# A nanobody against a bacterial cupin domain-containing protein

Target sequence: MKNQEVKKKGRRKASRTIQIDNENVRVTSWLFEPNTETGWHKHVYNYIVVPQSEGTLSIENKETKVLHHLKMGKSYYRELGVEHNVINKNDYSFSFIEIELK

Starting nanobody, numbered sequentially along the chain: QVQLVESGGGSVQAGGSLRLSCAASGNLSRYLLMGWFRQGPGKEREGVASIFIFDGDEYYTDSVKGRFTISQDNAKNTIYLQMNSLKPEDTAMYFCAGLLKNFPEFKIGSDFPYWGRGTQVTVSS

Computed backbone of the complex, before any changes:
């Protein structure tokens, strides 16, 4: 009873796959089934996000929760230090590539 | 072309119950989040309850928790607010509000982009 035993009060985690990890960059593929999350985390590198689908993510930090609609291929950049949880609020799978710059 | 039409308001004695309905134009699935707000006499508008349409996650303001229940009927493209154990301080104009999928950016706690005209609820002691 995998999900029921783990999910009494928690949200399921999105899938992550590291594609590249060398001295310069780490490239991670994130796949979010509906209502899955990254979990709370802090970015220790500057990074780029490249959405691989269109949809809305809930992005929660210590002060706010914001619903962002991301468009396929419209990349964005963030500086290290961002601390948040990201949740797929679509009724379909959402994915993005995360490129961390070491 | 978003239309939200509330109904079910009225007068009731303290301790009584009412159910509000909000009929939404188009399929309910076009909304990411819907909710109920209220404004009492001489007061600022406040959030009451909201629901994410896809997964059914429900949120309530503390003053109504345990007494009010938000719900949805996708076949009727309607959300509801079941109000039990009503108190005189629940007297207000109640508004339905909605957030469409694909809205570029929405901070939770902000005013919704679409509103109904409201339905009056009056609770007498």

All structures and binding effects here were computed rather than measured, and the predictions may be mistaken.

## Step 1

Changing asparagine 102 to leucine in the binder's CDR3 was expected to lower affinity sharply. The asparagine had rested against target His69, and with leucine the complex could not be modelled reliably. A greasy side chain of similar size apparently could not replace the amide.

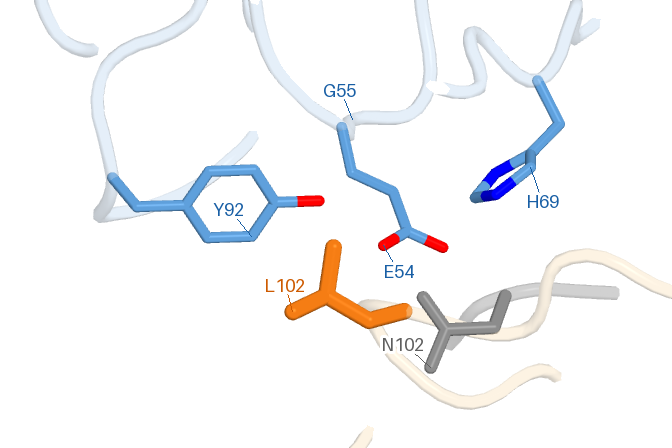
Asparagine 102 to leucine near target His69 and Tyr92, with the old side chain gray, the new one orange and target residues blue. These views use one predicted model apiece and draw its polar contacts as dashes; a bond that most other predictions lack is treated as absent in the text.

## Step 2

Leucine 32 to alanine, in CDR1, was predicted to be strongly destabilizing for binding. The leucine had lain against target Thr56 and Lys89, and the variant found no dependable docking. A lone methyl group probably left that space underfilled.

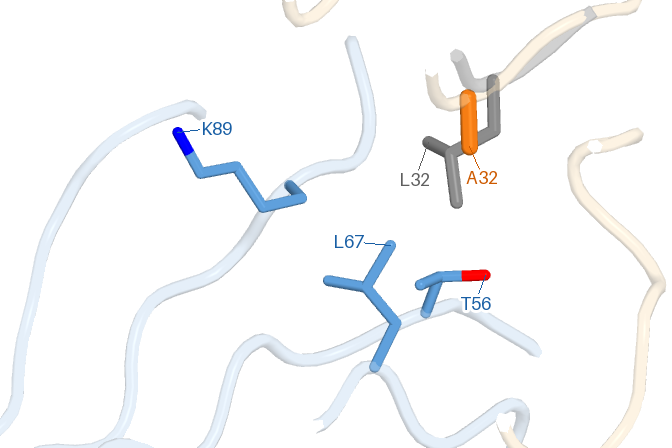
Leucine 32 to alanine near target Thr56, Leu67 and Lys89.

## Step 3

What asparagine 102 to proline did to modelled binding was weaken it. Proline still met target His69, and binder Tyr59 and Lys107 gained contacts with target Lys65 and Val66. However, binder Lys101 lost its salt bridge to target Asp91, perhaps because the ring constrained the neighbouring backbone.

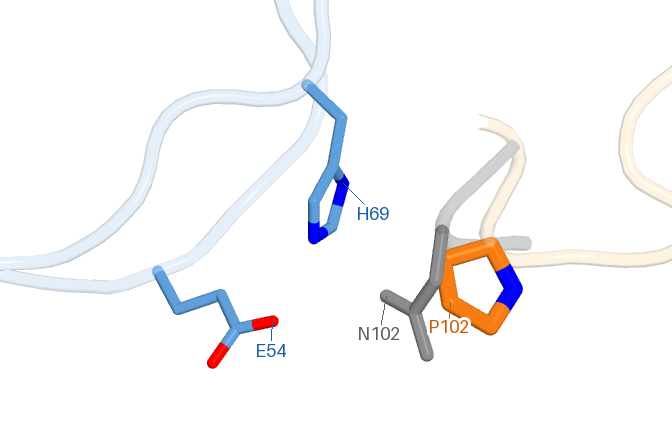
Asparagine 102 to proline near target Glu54 and His69.

## Step 4

The predicted effect of proline 104 to arginine, in CDR3, was strongly negative. The proline's backbone had hydrogen-bonded to that of target His69, whereas the variant had no trustworthy placement. The rigid ring may have held the loop in shape for that bond.

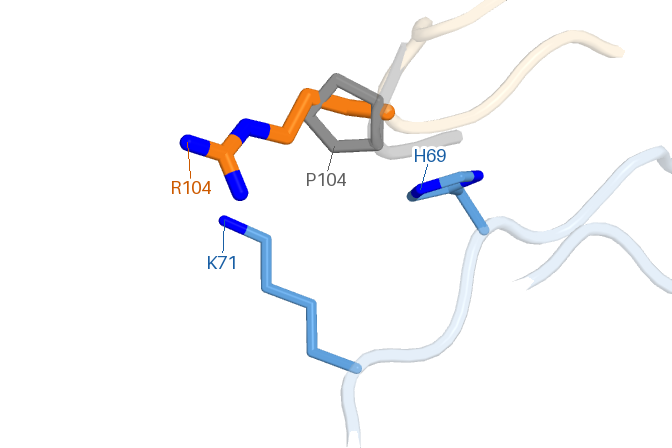
Proline 104 to arginine near target His69 and Lys71.

## Step 5

With phenylalanine 52 changed to tryptophan in CDR2, the target was expected to be held much more weakly. The phenyl ring had sat against target Leu67 and Lys89. No convincing complex emerged with the larger indole, suggesting a poor fit there.

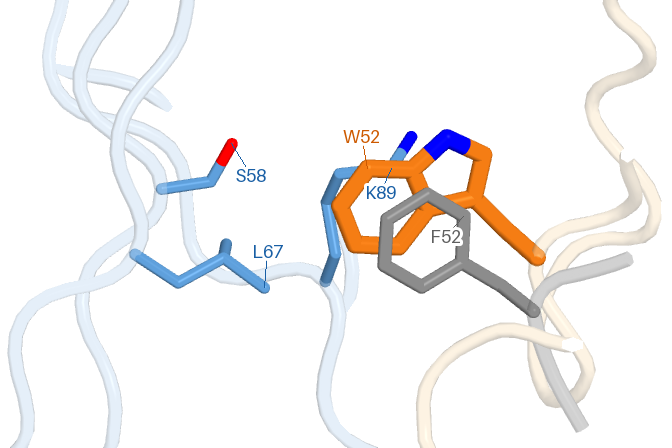
Phenylalanine 52 to tryptophan near target Ser58, Leu67 and Lys89.

## Step 6

For glutamate 58 to phenylalanine, in CDR2, the forecast was better binding. The glutamate had no consistent partner, while the ring reached Gln4 in a helix near the target's N-terminus, plausibly adding buried surface. Binder Lys107 gained contact with target Val66, though binder Asn102 eased away from target His69. This variant became the baseline.

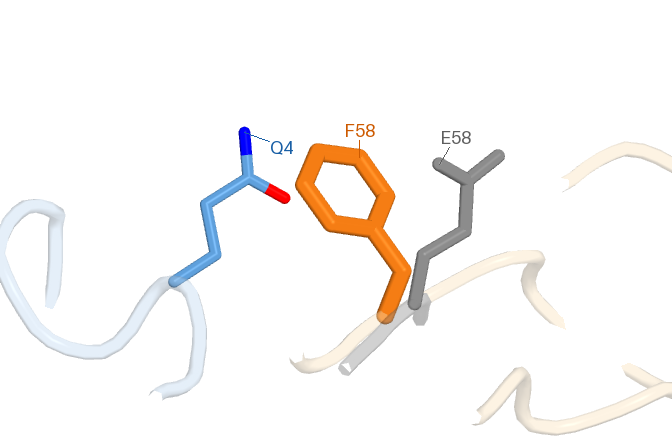
Glutamate 58 to phenylalanine near target Gln4.

## Step 7

Leucine 32 to asparagine with leucine 33 to tyrosine was expected to lower affinity, so the baseline stayed. Binder position 32 traded packing against target Thr56 for glancing contacts, and position 33 still only grazed target Leu67. The nanobody shifted, bringing its Asp55 and Asn102 against target Lys89 and His69. Lost hydrophobic packing would fit the alanine result, but the two substitutions were not separated.

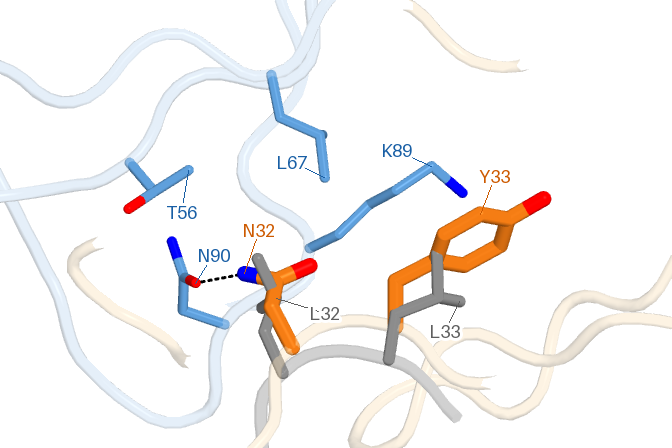
Leucine 32 to asparagine and leucine 33 to tyrosine near target Thr56, Leu67, Lys89 and Asn90.

## Step 8

Leucine 99 to phenylalanine, in CDR3, came out as strongly destabilizing for predicted binding. The leucine had only brushed target Leu67, yet the aromatic variant could not be docked with any certainty. A light contact need not mean spare room.

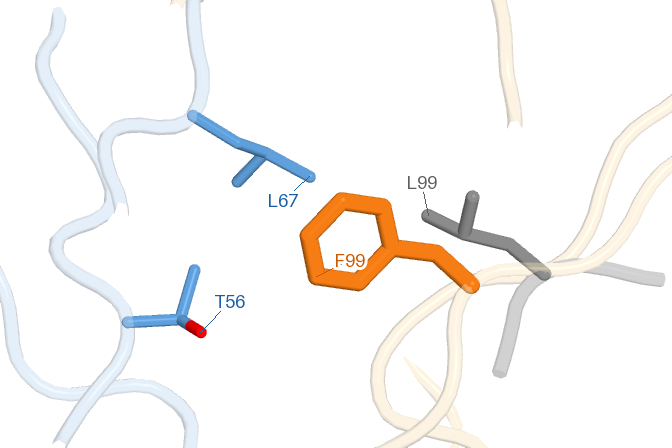
Leucine 99 to phenylalanine near target Thr56 and Leu67.

## Step 9

Phenylalanine 106 to valine greatly weakened modelled binding. This CDR3 residue had gripped target Leu67 through both side-chain packing and a hydrogen bond between backbones. Valine, probably too short to cover the leucine, gave no reliable complex.

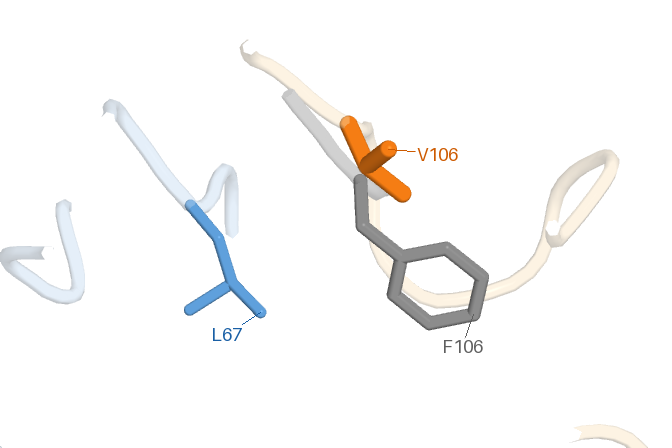
Phenylalanine 106 to valine near target Leu67.

## Step 10

The computed effect of asparagine 102 to serine was strongly negative. Both side chains merely skimmed target His69, so the contacts did not explain the loss. Taken with leucine and proline, the result hinted that asparagine's particular geometry supported the loop.

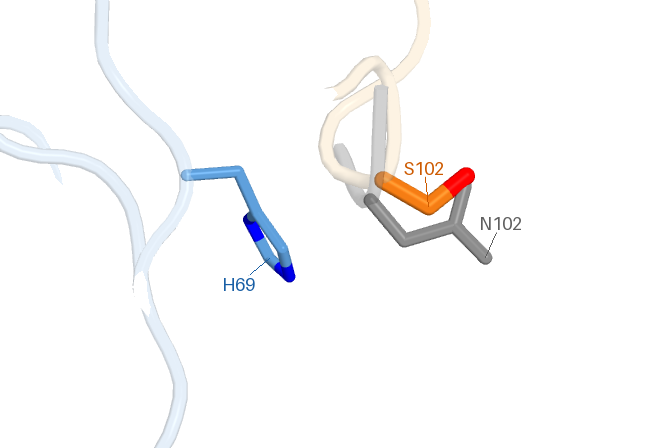
Asparagine 102 to serine near target His69.

## Step 11

With lysine 101 to arginine and glutamate 105 to arginine, both in CDR3, the target was expected to be held more tightly. Binder Arg101 kept the salt bridge to target Asp91 and the backbone hydrogen bond to target Thr56, and added one to target His69. Binder Arg105 lay against target Val66 as glutamate had, and binder Asn102 settled back onto target His69. Arginine's broader hydrogen-bonding head may have helped, but neither substitution was tested alone. Both joined the baseline.

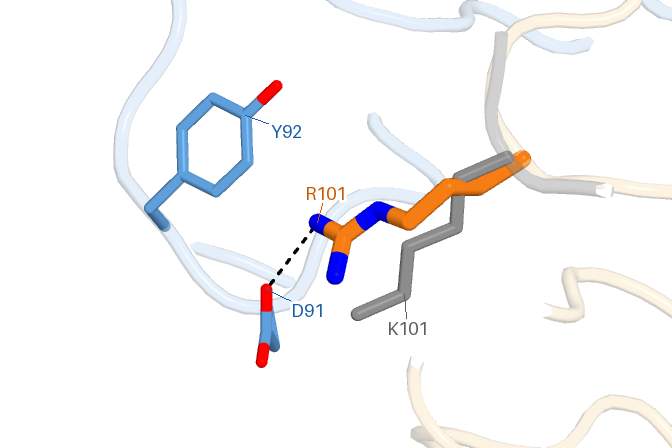
Lysine 101 to arginine near target Asp91 and Tyr92.

## Step 12

For phenylalanine 52 to tryptophan on this new baseline, the forecast was much worse binding. This time the indole was placed against target Leu67 and Lys89, like the phenyl ring. Binder Arg101 exchanged its hydrogen bond to target His69 for contact with target Tyr92. Keeping the same partners at 52 was evidently not enough, perhaps because their shapes matched less well.

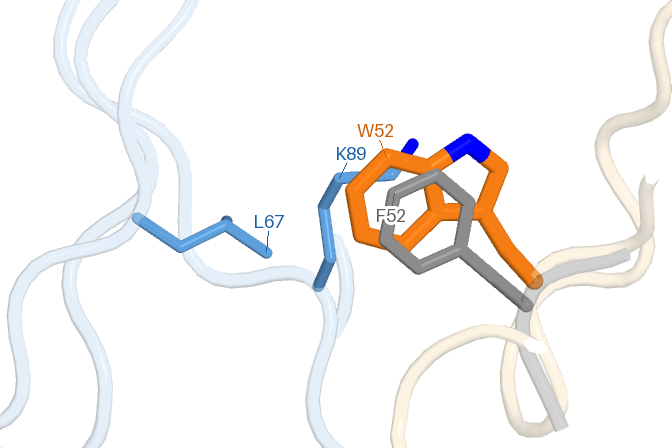
Phenylalanine 52 to tryptophan near target Leu67 and Lys89.

## Step 13

Isoleucine 108 to arginine, in CDR3, was expected to lower affinity severely. The isoleucine had paired its backbone with target Lys65 and nestled against that residue and target Leu67. Arginine left the binding mode unresolved, plausibly because it brought positive charge to a hydrophobic contact beside a lysine.

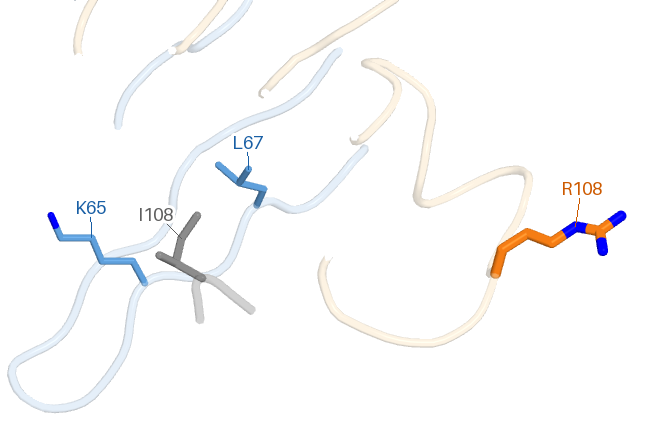
Isoleucine 108 to arginine, laid onto the earlier design's pose, near target Lys65 and Leu67.

## Step 14

Leucine 99 to tryptophan was predicted to destabilize binding badly. The leucine's slight contact with target Leu67 gave way to a complex too uncertain to interpret. As with phenylalanine, the likely trouble was aromatic bulk in a confined position.

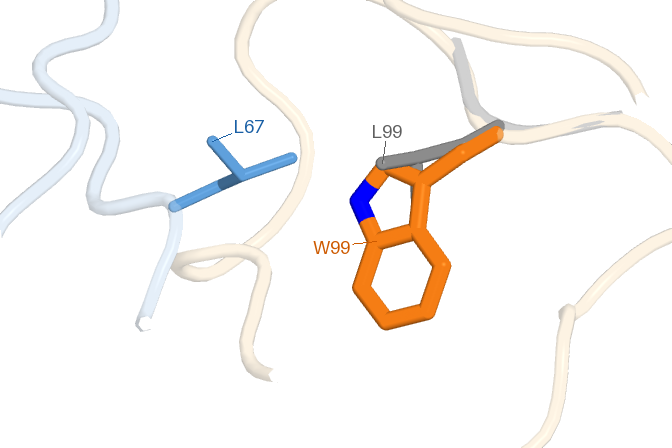
Leucine 99 to tryptophan, laid onto the earlier design's pose, near target Leu67.

## Step 15

What phenylalanine 103 to arginine did to modelled binding was weaken it considerably. Neither side chain did more than graze target His69, but neighbouring binder Asn102 lost its packing there. The ring may have mattered indirectly, by bracing CDR3.

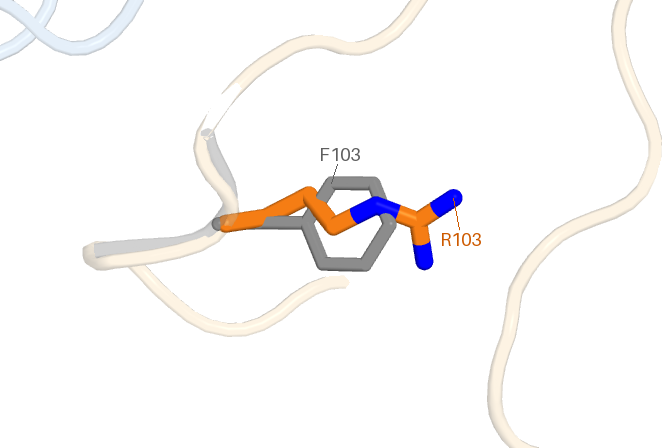
Phenylalanine 103 to arginine, with no target residue close enough to be drawn.

## Step 16

The predicted effect of aspartate 55 to threonine, in CDR2, was positive, and it entered the baseline. A salt bridge to target Lys89 gave way to packing against target Asn35 and Lys89. With binder Asp57 also available to pair with that lysine, a snug neutral residue may have been worth more than another charge. Binder Arg101 swapped its target His69 bond for contact with target Tyr92, as in step 12, so that swap alone was an unlikely explanation.

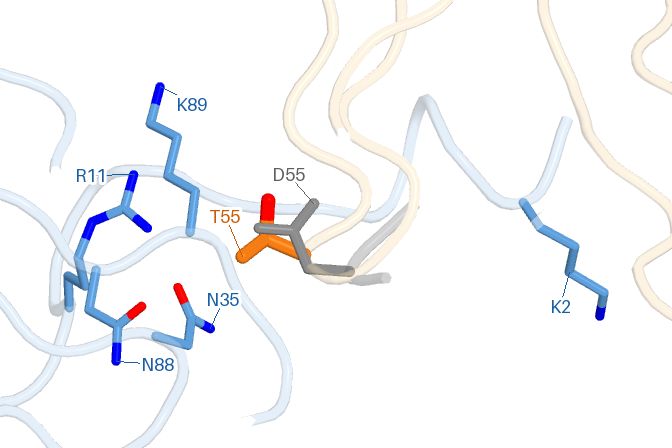
Aspartate 55 to threonine near target Arg11, Asn35, Asn88 and Lys89.

## Step 17

With glycine 56 to tyrosine and phenylalanine 106 to glutamate, the target was expected to be held far more weakly. The CDR2 glycine had no lasting target contact, the phenylalanine had anchored CDR3 on target Leu67, and the variant could not be placed reliably. A carboxylate would suit that leucine poorly, though losing glycine's flexibility could also have contributed.

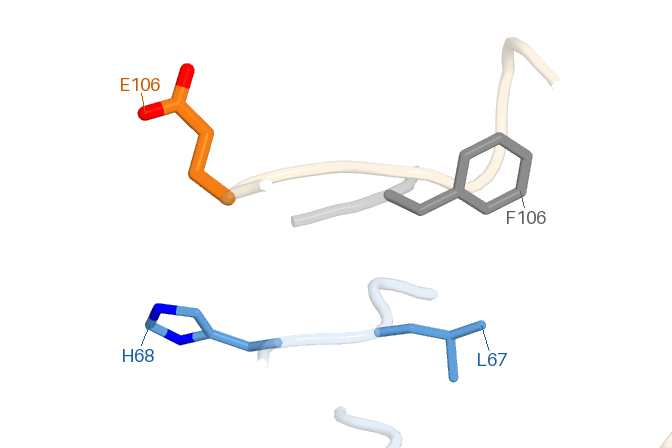
Phenylalanine 106 to glutamate, laid onto the earlier design's pose, near target Leu67 and His68.

## Step 18

For phenylalanine 52 to leucine, the forecast was much worse binding. The ring's contacts with target Leu67 and Lys89 had no credible counterpart, since the docking became uncertain. With larger and smaller hydrophobes both faring poorly, the site seemed to favor phenylalanine's particular shape.

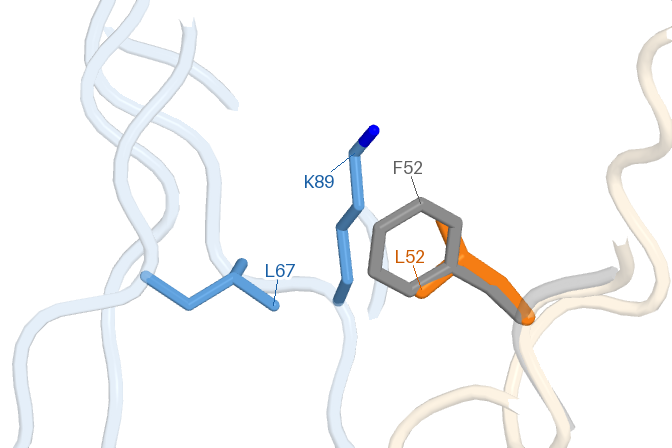
Phenylalanine 52 to leucine, laid onto the earlier design's pose, near target Leu67 and Lys89.

## Step 19

Phenylalanine 106 to leucine was expected to lower affinity substantially. The backbone hydrogen bond to target Leu67 survived, but the side-chain packing did not, and binder Arg101 lost its hold on target Thr56 and Tyr92. New contacts from binder Phe54 and Asp57 to target Pro34 and Lys89 did not compensate. As with valine, the ring's reach seemed to be what was missing.

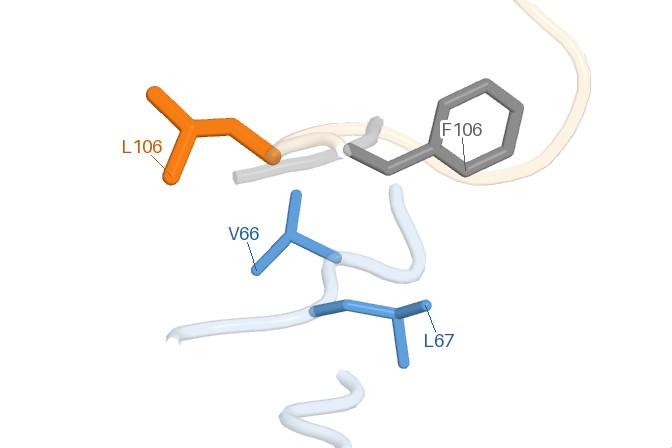
Phenylalanine 106 to leucine near target Val66 and Leu67.

## The final design and what the target favors

The best design was the baseline from step 16, combining aspartate 55 to threonine, glutamate 58 to phenylalanine, lysine 101 to arginine and glutamate 105 to arginine. Its interface was modelled with confidence, and it was predicted to bind far better than the starting nanobody.

Final sequence: QVQLVESGGGSVQAGGSLRLSCAASGNLSRYLLMGWFRQGPGKEREGVASIFIFTGDFYYTDSVKGRFTISQDNAKNTIYLQMNSLKPEDTAMYFCAGLLRNFPRFKIGSDFPYWGRGTQVTVSS

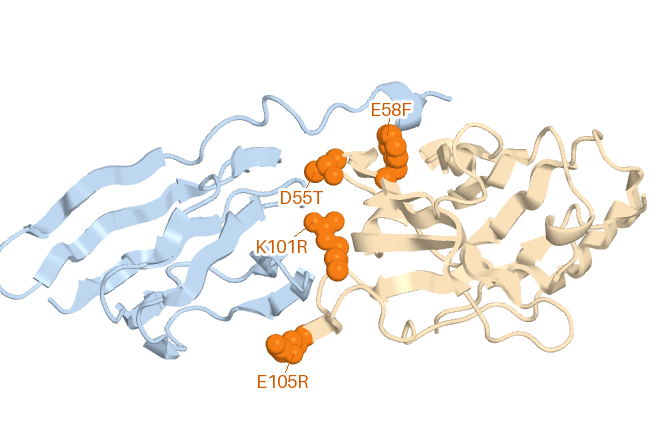
The final complex, with the target pale blue, the binder pale orange and side chains that differ from the start as orange spheres.

The predictions favored a binder that paired its backbone with the target's Lys65 to His69 strand, through Ile108, Phe106 and Pro104, and surrounded target Leu67 with closely fitted hydrophobic side chains. That meant phenylalanine at binder positions 52 and 106, leucine at 32 and isoleucine at 108. Binder Leu99, Asn102 and Phe103 were also best retained, despite their modest contacts.

Around that core, the models paired binder Asp57 with target Arg11 and Lys89, and binder Arg101 with target Asp91, the latter arginine favored together with Arg105. They preferred threonine at binder position 55, against target Asn35 and Lys89, and phenylalanine at 58, which in the final complex lay against target Val6.

The changes to avoid, according to the predictions, were shrinking binder residues 32, 52 or 106, enlarging 52 or 99, putting arginine at 103, 104 or 108, and replacing Asn102. Gains were predicted around the edges, with the packing on target Leu67 left intact.